# Minibinder variants against the transcriptional regulator MraZ

Target, MraZ from Alphaproteobacteria: MPLFMSKYTNKVDRKGRVSVPAQFRAALPSGFQKSIVVYQAVNHDAVECCDLLHIEKVNDSFEGFAPYSDEHDEFSLALMSGLVELTFDGNGRIILPQDLMEFAGITEYATFAGKGKTFQVWEPEAFKQELEKARNKVKEKRSMLRFRPDINSGSDKGGDNDRS

Starting binder: SKKEVVAMIYEAQNYSLEIDELVFDAQLVYVYPADEDLVDDGYDVDNPEAAFDGLTDEEFEEFEELIKEILAYAQQ

The two are predicted to dock like this:
Amino acid sequence: MPLFMSKYTNKVDRKGRVSVPAQFRAALPSGFQKSIVVYQAVNHDAVECCDLLHIEKVNDSFEGFAPYSDEHDEFSLALMSGLVELTFDGNGRIILPQDLMEFAGITEYATFAGKGKTFQVWEPEAFKQELEKARNKVKEKRSMLRFRPDINSGSDKGGDNDRS
Amino acid sequence: SKKEVVAMIYEAQNYSLEIDELVFDAQLVYVYPADEDLVDDGYDVDNPEAAFDGLTDEEFEEFEELIKEILAYAQQ
């Protein structure tokens, strides 16, 4: 199972060619180390990246369900149609499609950030801006977790959900 | 432990997009706050714990606590 955890920034050439970090390439599953799958990230102006085996697992989980039960199924199908497989060259580089570079605002440099099962590719200044936004998001969401009675059955019992 | 935190991050991705976003925001705050990147030299490629090498013990403990809170929320 691949595990992508680190942050790297690499230069992008005029054709959109960029080195994928060696740690990320080595984390790809055996038999799936020649390519990655890329698409628009759902919640961010960034490129989402994973191995083809991960996509096959995601696709299999959709096929077990009834057709067109709601908007979720239609969204999932649209996402799958937007996937692009990119093959590494002999130096571990890929060529990012222009539409994905435009979506993410990537020009001269690309920041690769691991997320666990996937990683993302960002324009570096946009990534820094997301870091700043995240400080407020964490504060707000953590406070909300502490104030929700459902999480702390009988909310009178000591405040937070830290069971350590 | 760093190993346990890595496992918790991986497990969080089995719940929902909401949980994934919470975990990623936590990583953005604690794990990726510096302008410096890790060195891409091809060593220790199977060591995801290296992502935490730049954190003080206090920062790591704060991150671990937050990840535990997120997982407890997800398991409701």

Every structure here is computed, and every binding outcome is judged from those models, not measured.

## The target's C-terminal helices and N-terminal tip

We begin with binder replacements E36->Y and L66->R, and computed binding goes down. Originally, E36 grazes target K7 and L66 rests against target R142. The variant cannot be placed reliably, so repulsion between the arginines is only a guess. The starting design remains the current lead.

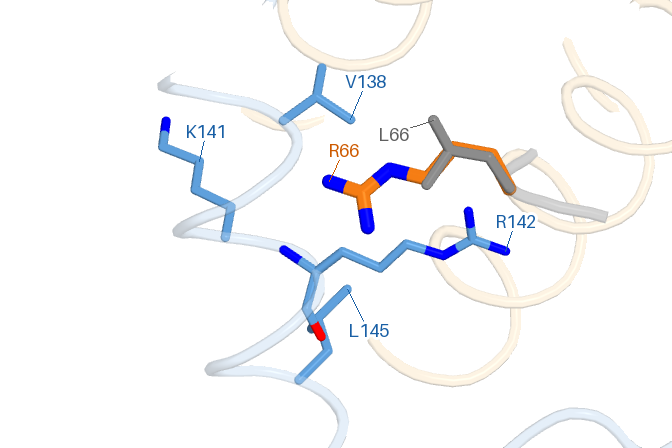
L66->R overlaid on the earlier pose near target R142, with the old side chain gray, the new one orange and target residues blue. Only one of the repeated predictions is pictured each time, with dashes for its possible hydrogen bonds; only those that persist from model to model count as bonds in the text.

Round two tries D25->L and E69->L, giving a far better predicted binder that we carry forward. D25 pairs with target K137 but sits near the like-charged E130; leucine instead lies against target A134, K137, V138 and K141. Position 69 trades a salt bridge to target R142 for contact with L145. Relief of charge repulsion may contribute.

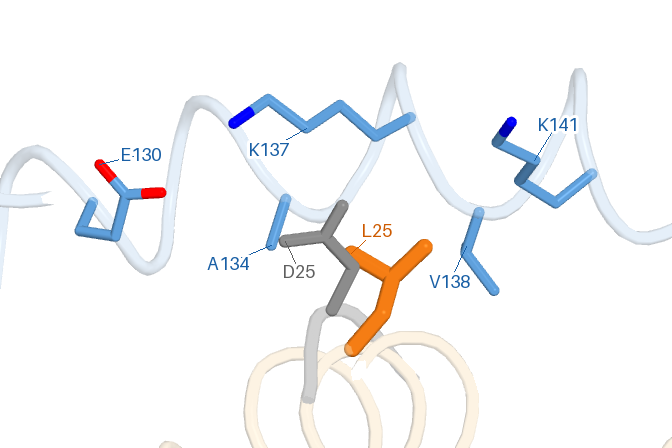
D25->L among target E130, A134, K137, V138 and K141.

Round three pairs Y10->A with L69->E. The predicted effect is positive, and both stay. Alanine gives up tyrosine's hold on target M1 and only brushes L3, while the restored glutamate forms salt bridges with target R142 and R146. This suggests that position 25 drives the previous gain.

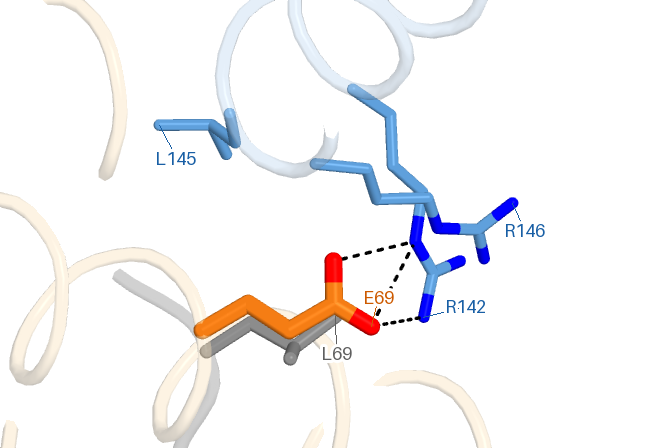
L69->E beside target R142, L145 and R146.

With P48->I and Q76->D in round four, computed binding goes down sharply. In the current lead, P48 lightly touches target M5 and Q76 meets target R148. No dependable pose emerges to show which replacement hurts.

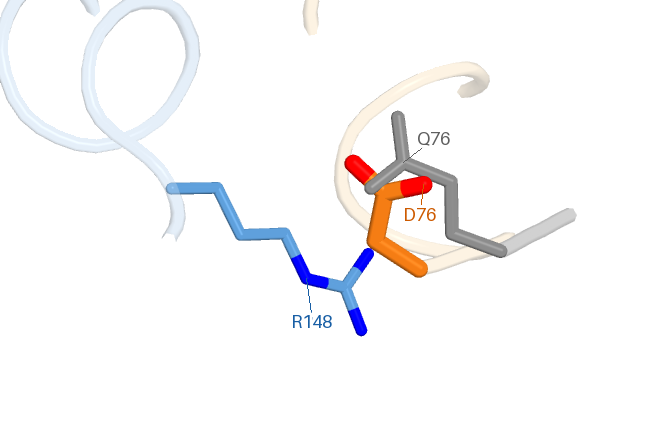
Q76->D overlaid on the earlier pose near target R148.

## Binder helix 2 and the following loop

Round five combines D20->Q, Y32->P and A50->Y, making a far poorer predicted binder. Position 20 loses its salt bridge to target K117, and Y50 finds no lasting partner. Y32's packing against target S6, K7 and F127 and its hydrogen bonds dwindle to a faint touch on K7, and the pose shifts. Proline plausibly both empties this site and disturbs helix 2.

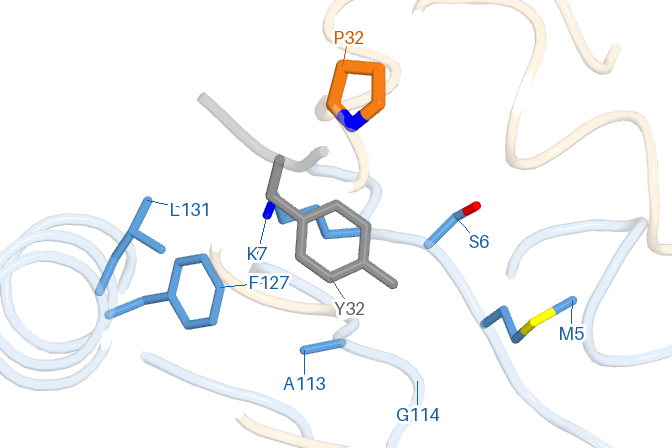
Y32->P amid target S6, K7, G114 and F127.

Round six brings D35->Q and D44->G. Computed binding goes up, and both join the current lead. Neither loop aspartate has a steady target partner. The longer, neutral Q35 reaches target S6 and hydrogen-bonds with K7, while G44 skims target A22, Q23 and A26. Either could help.

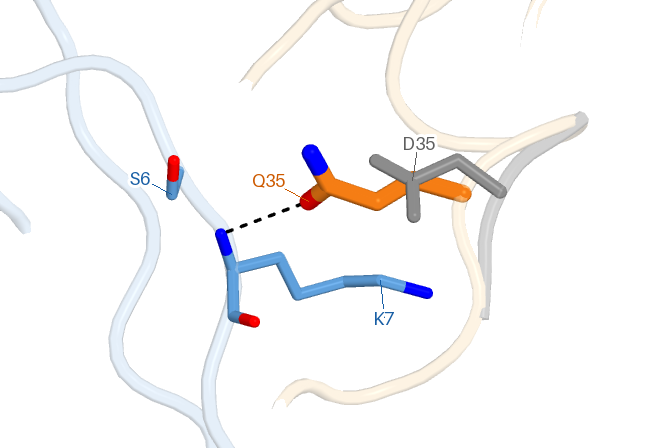
D35->Q next to target S6 and K7.

In round seven, D20->Q and D46->Y leave computed binding about level, so neither is kept. The salt bridge to target K117 disappears. Y46 retains aspartate's contact with target A27, adds A26 and hydrogen-bonds to the L3 backbone, without net benefit.

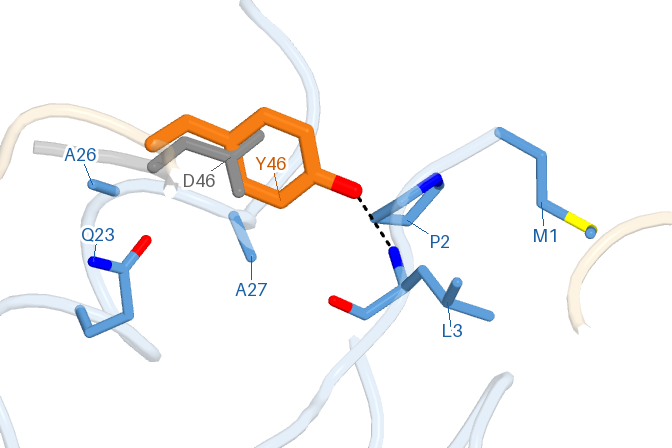
D46->Y near target L3, A26 and A27.

Round eight tries D20->I and D46->S, and the predicted effect is neutral. I20 exchanges the salt bridge for a glancing contact with target K115, while serine still meets target A27. Both aspartates seem dispensable, though the current lead retains them.

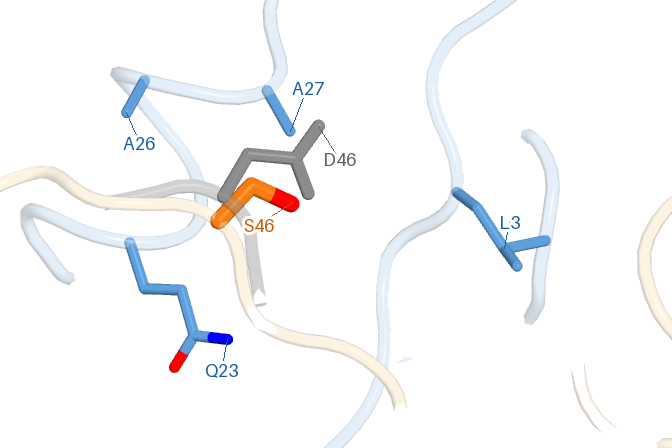
D46->S near target Q23, A26 and A27.

For D20->G and L28->I, in round nine, the predicted effect is negative. Glycine drops the same salt bridge, and isoleucine meets target F127, L131 and A134 just as leucine does. Binder Q35 also loses a hydrogen bond to target K7. Both newcomers favor helices less than the residues they replace, which may unsettle helix 2.

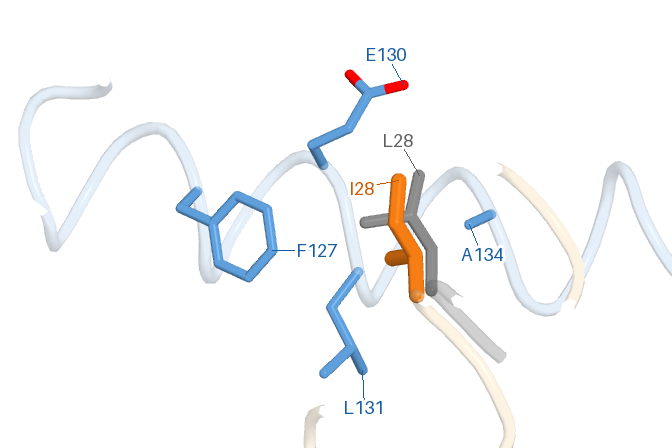
L28->I against target F127, L131 and A134.

Round ten, Q27->K with Y32->F, gives a comparable predicted binder, and the current lead stands. Lysine turns glancing contacts into hydrogen bonds with the backbone of target F4 and G114. Phenylalanine loses tyrosine's hydrogen bonds but stays against target S6, K7 and F127. Perhaps the ring matters most, or lysine compensates.

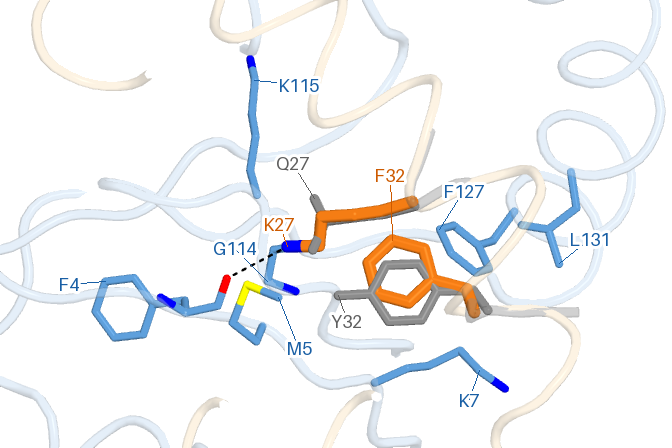
Y32->F and Q27->K with target F4, K7, G114 and F127.

## Around target K115 and its neighbors

Round eleven combines D20->Q, F24->Y and Q27->M. Computed binding goes up, and we keep all three. Y24 preserves phenylalanine's contacts with target K115 and Q120, adds H44, and hydrogen-bonds to Q120 and W122. M27 settles against target K115, which glutamine only grazes, while Q20 gives up the salt bridge to target K117. The new hydroxyl is an appealing explanation, but it is never tested alone.

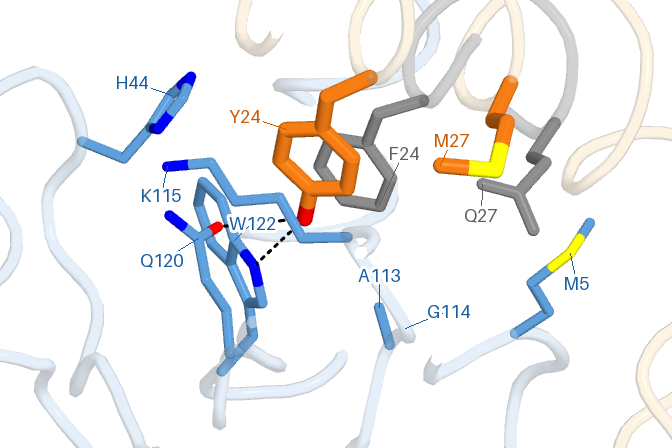
F24->Y and Q27->M with target H44, K115, Q120 and W122.

Q13->Y and L28->M, in round twelve, have a neutral predicted effect and are set aside. On helix 1, tyrosine loses glutamine's hydrogen bonds to target K117 but still lies against L3 and G116. Methionine keeps target L131 and A134, exchanging F127 for E130.

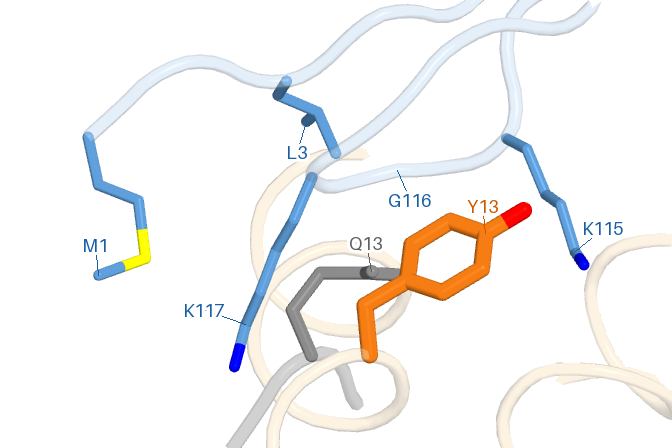
Q13->Y beside target L3, K115, G116 and K117.

## The flanks and the central helix

Round thirteen introduces D40->W and E65->F, yielding a poorer predicted binder. In the binder's loop, D40 hydrogen-bonds to target S19 and the A22 backbone; tryptophan merely brushes target T9 and N10. Position 65 skims target R142 either way, so losing the small polar anchor is the likelier cause.

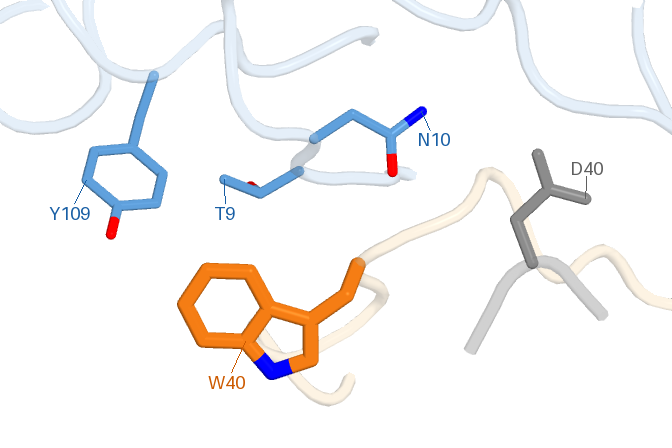
D40->W near target T9 and N10, with the old binder overlaid on the new pose.

With L25->S and V29->A in round fourteen, computed binding holds steady, and the current lead stays. Serine retains little of leucine's packing, while alanine keeps target A134 and V138 and adds R135. Round two may therefore owe more to removing aspartate than to adding leucine.

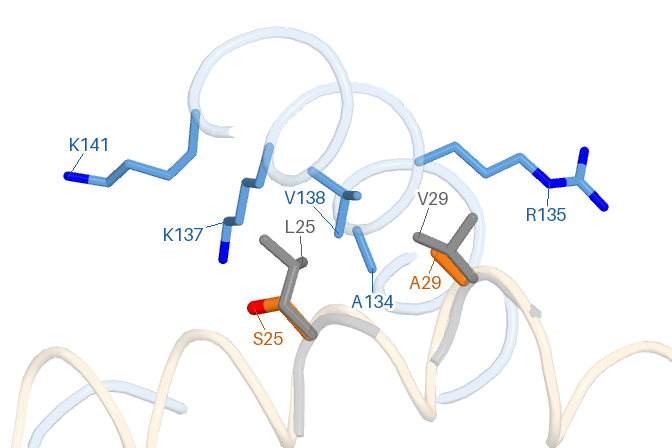
V29->A and L25->S along target A134, R135, K137 and V138.

Round fifteen makes Y24->H, L25->Y and Y32->W, and the predicted effect is strongly negative. Histidine loses the hydrogen bonds to target Q120 and W122, and Y25 no longer meets target K141. Tryptophan still touches target K7 and F127, but without tyrosine's hydrogen bonds. These sites seem to need more than just any aromatic ring, though the blame cannot be divided.

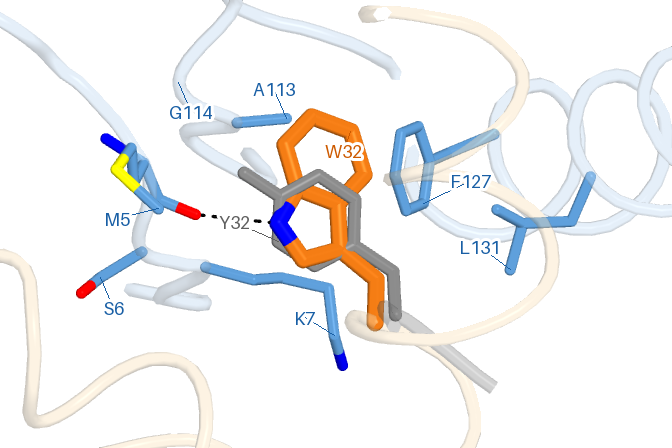
Y32->W amid target M5, K7, G114 and F127.

Round sixteen tests L17->S and K68->E, and computed binding is essentially unchanged. Neither position steadily engages the target before or after, which fits that result. Neither replacement is kept.

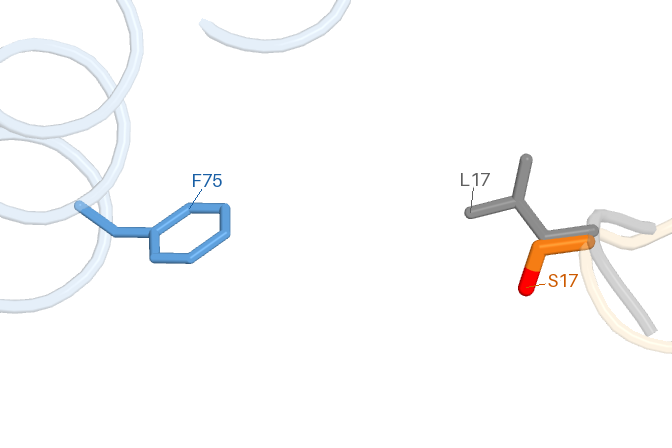
L17->S shown with target F75.

## What MraZ wants from a binder

The best design comes from round eleven and is a far better predicted binder than the start. It carries Y10->A, D20->Q, F24->Y, D25->L, Q27->M, D35->Q and D44->G.

Its sequence: SKKEVVAMIAEAQNYSLEIQELVYLAMLVYVYPAQEDLVDDGYGVDNPEAAFDGLTDEEFEEFEELIKEILAYAQQ

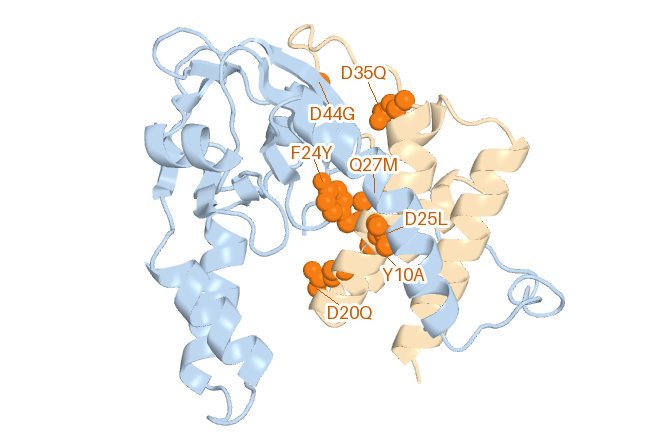
The final complex, with the target pale blue, the binder pale orange and side chains that differ from the start as orange spheres.

The predictions favor an interface built on binder helix 2. It offers tyrosine at 24 to hydrogen-bond with target Q120 and W122, an uncharged residue at 25, and leucine or methionine at 28 against target L131 and A134. A small nonpolar residue suits 29, and tyrosine, or possibly phenylalanine, suits 32 between target K7 and F127.

On the flanks, the favored designs have polar loop residues, glutamine at 35 and aspartate at 40, with leucine at 66 and glutamate at 69 facing target R142. Binder positions 17, 46 and 68 appear permissive, and 20 needs no charge.

The models discourage proline or tryptophan at 32, histidine at 24, tryptophan at 40, arginine at 66, helix-weakening residues in helix 2, and isoleucine at 48 paired with aspartate at 76. Each warning comes from combined replacements, so each remains an inference.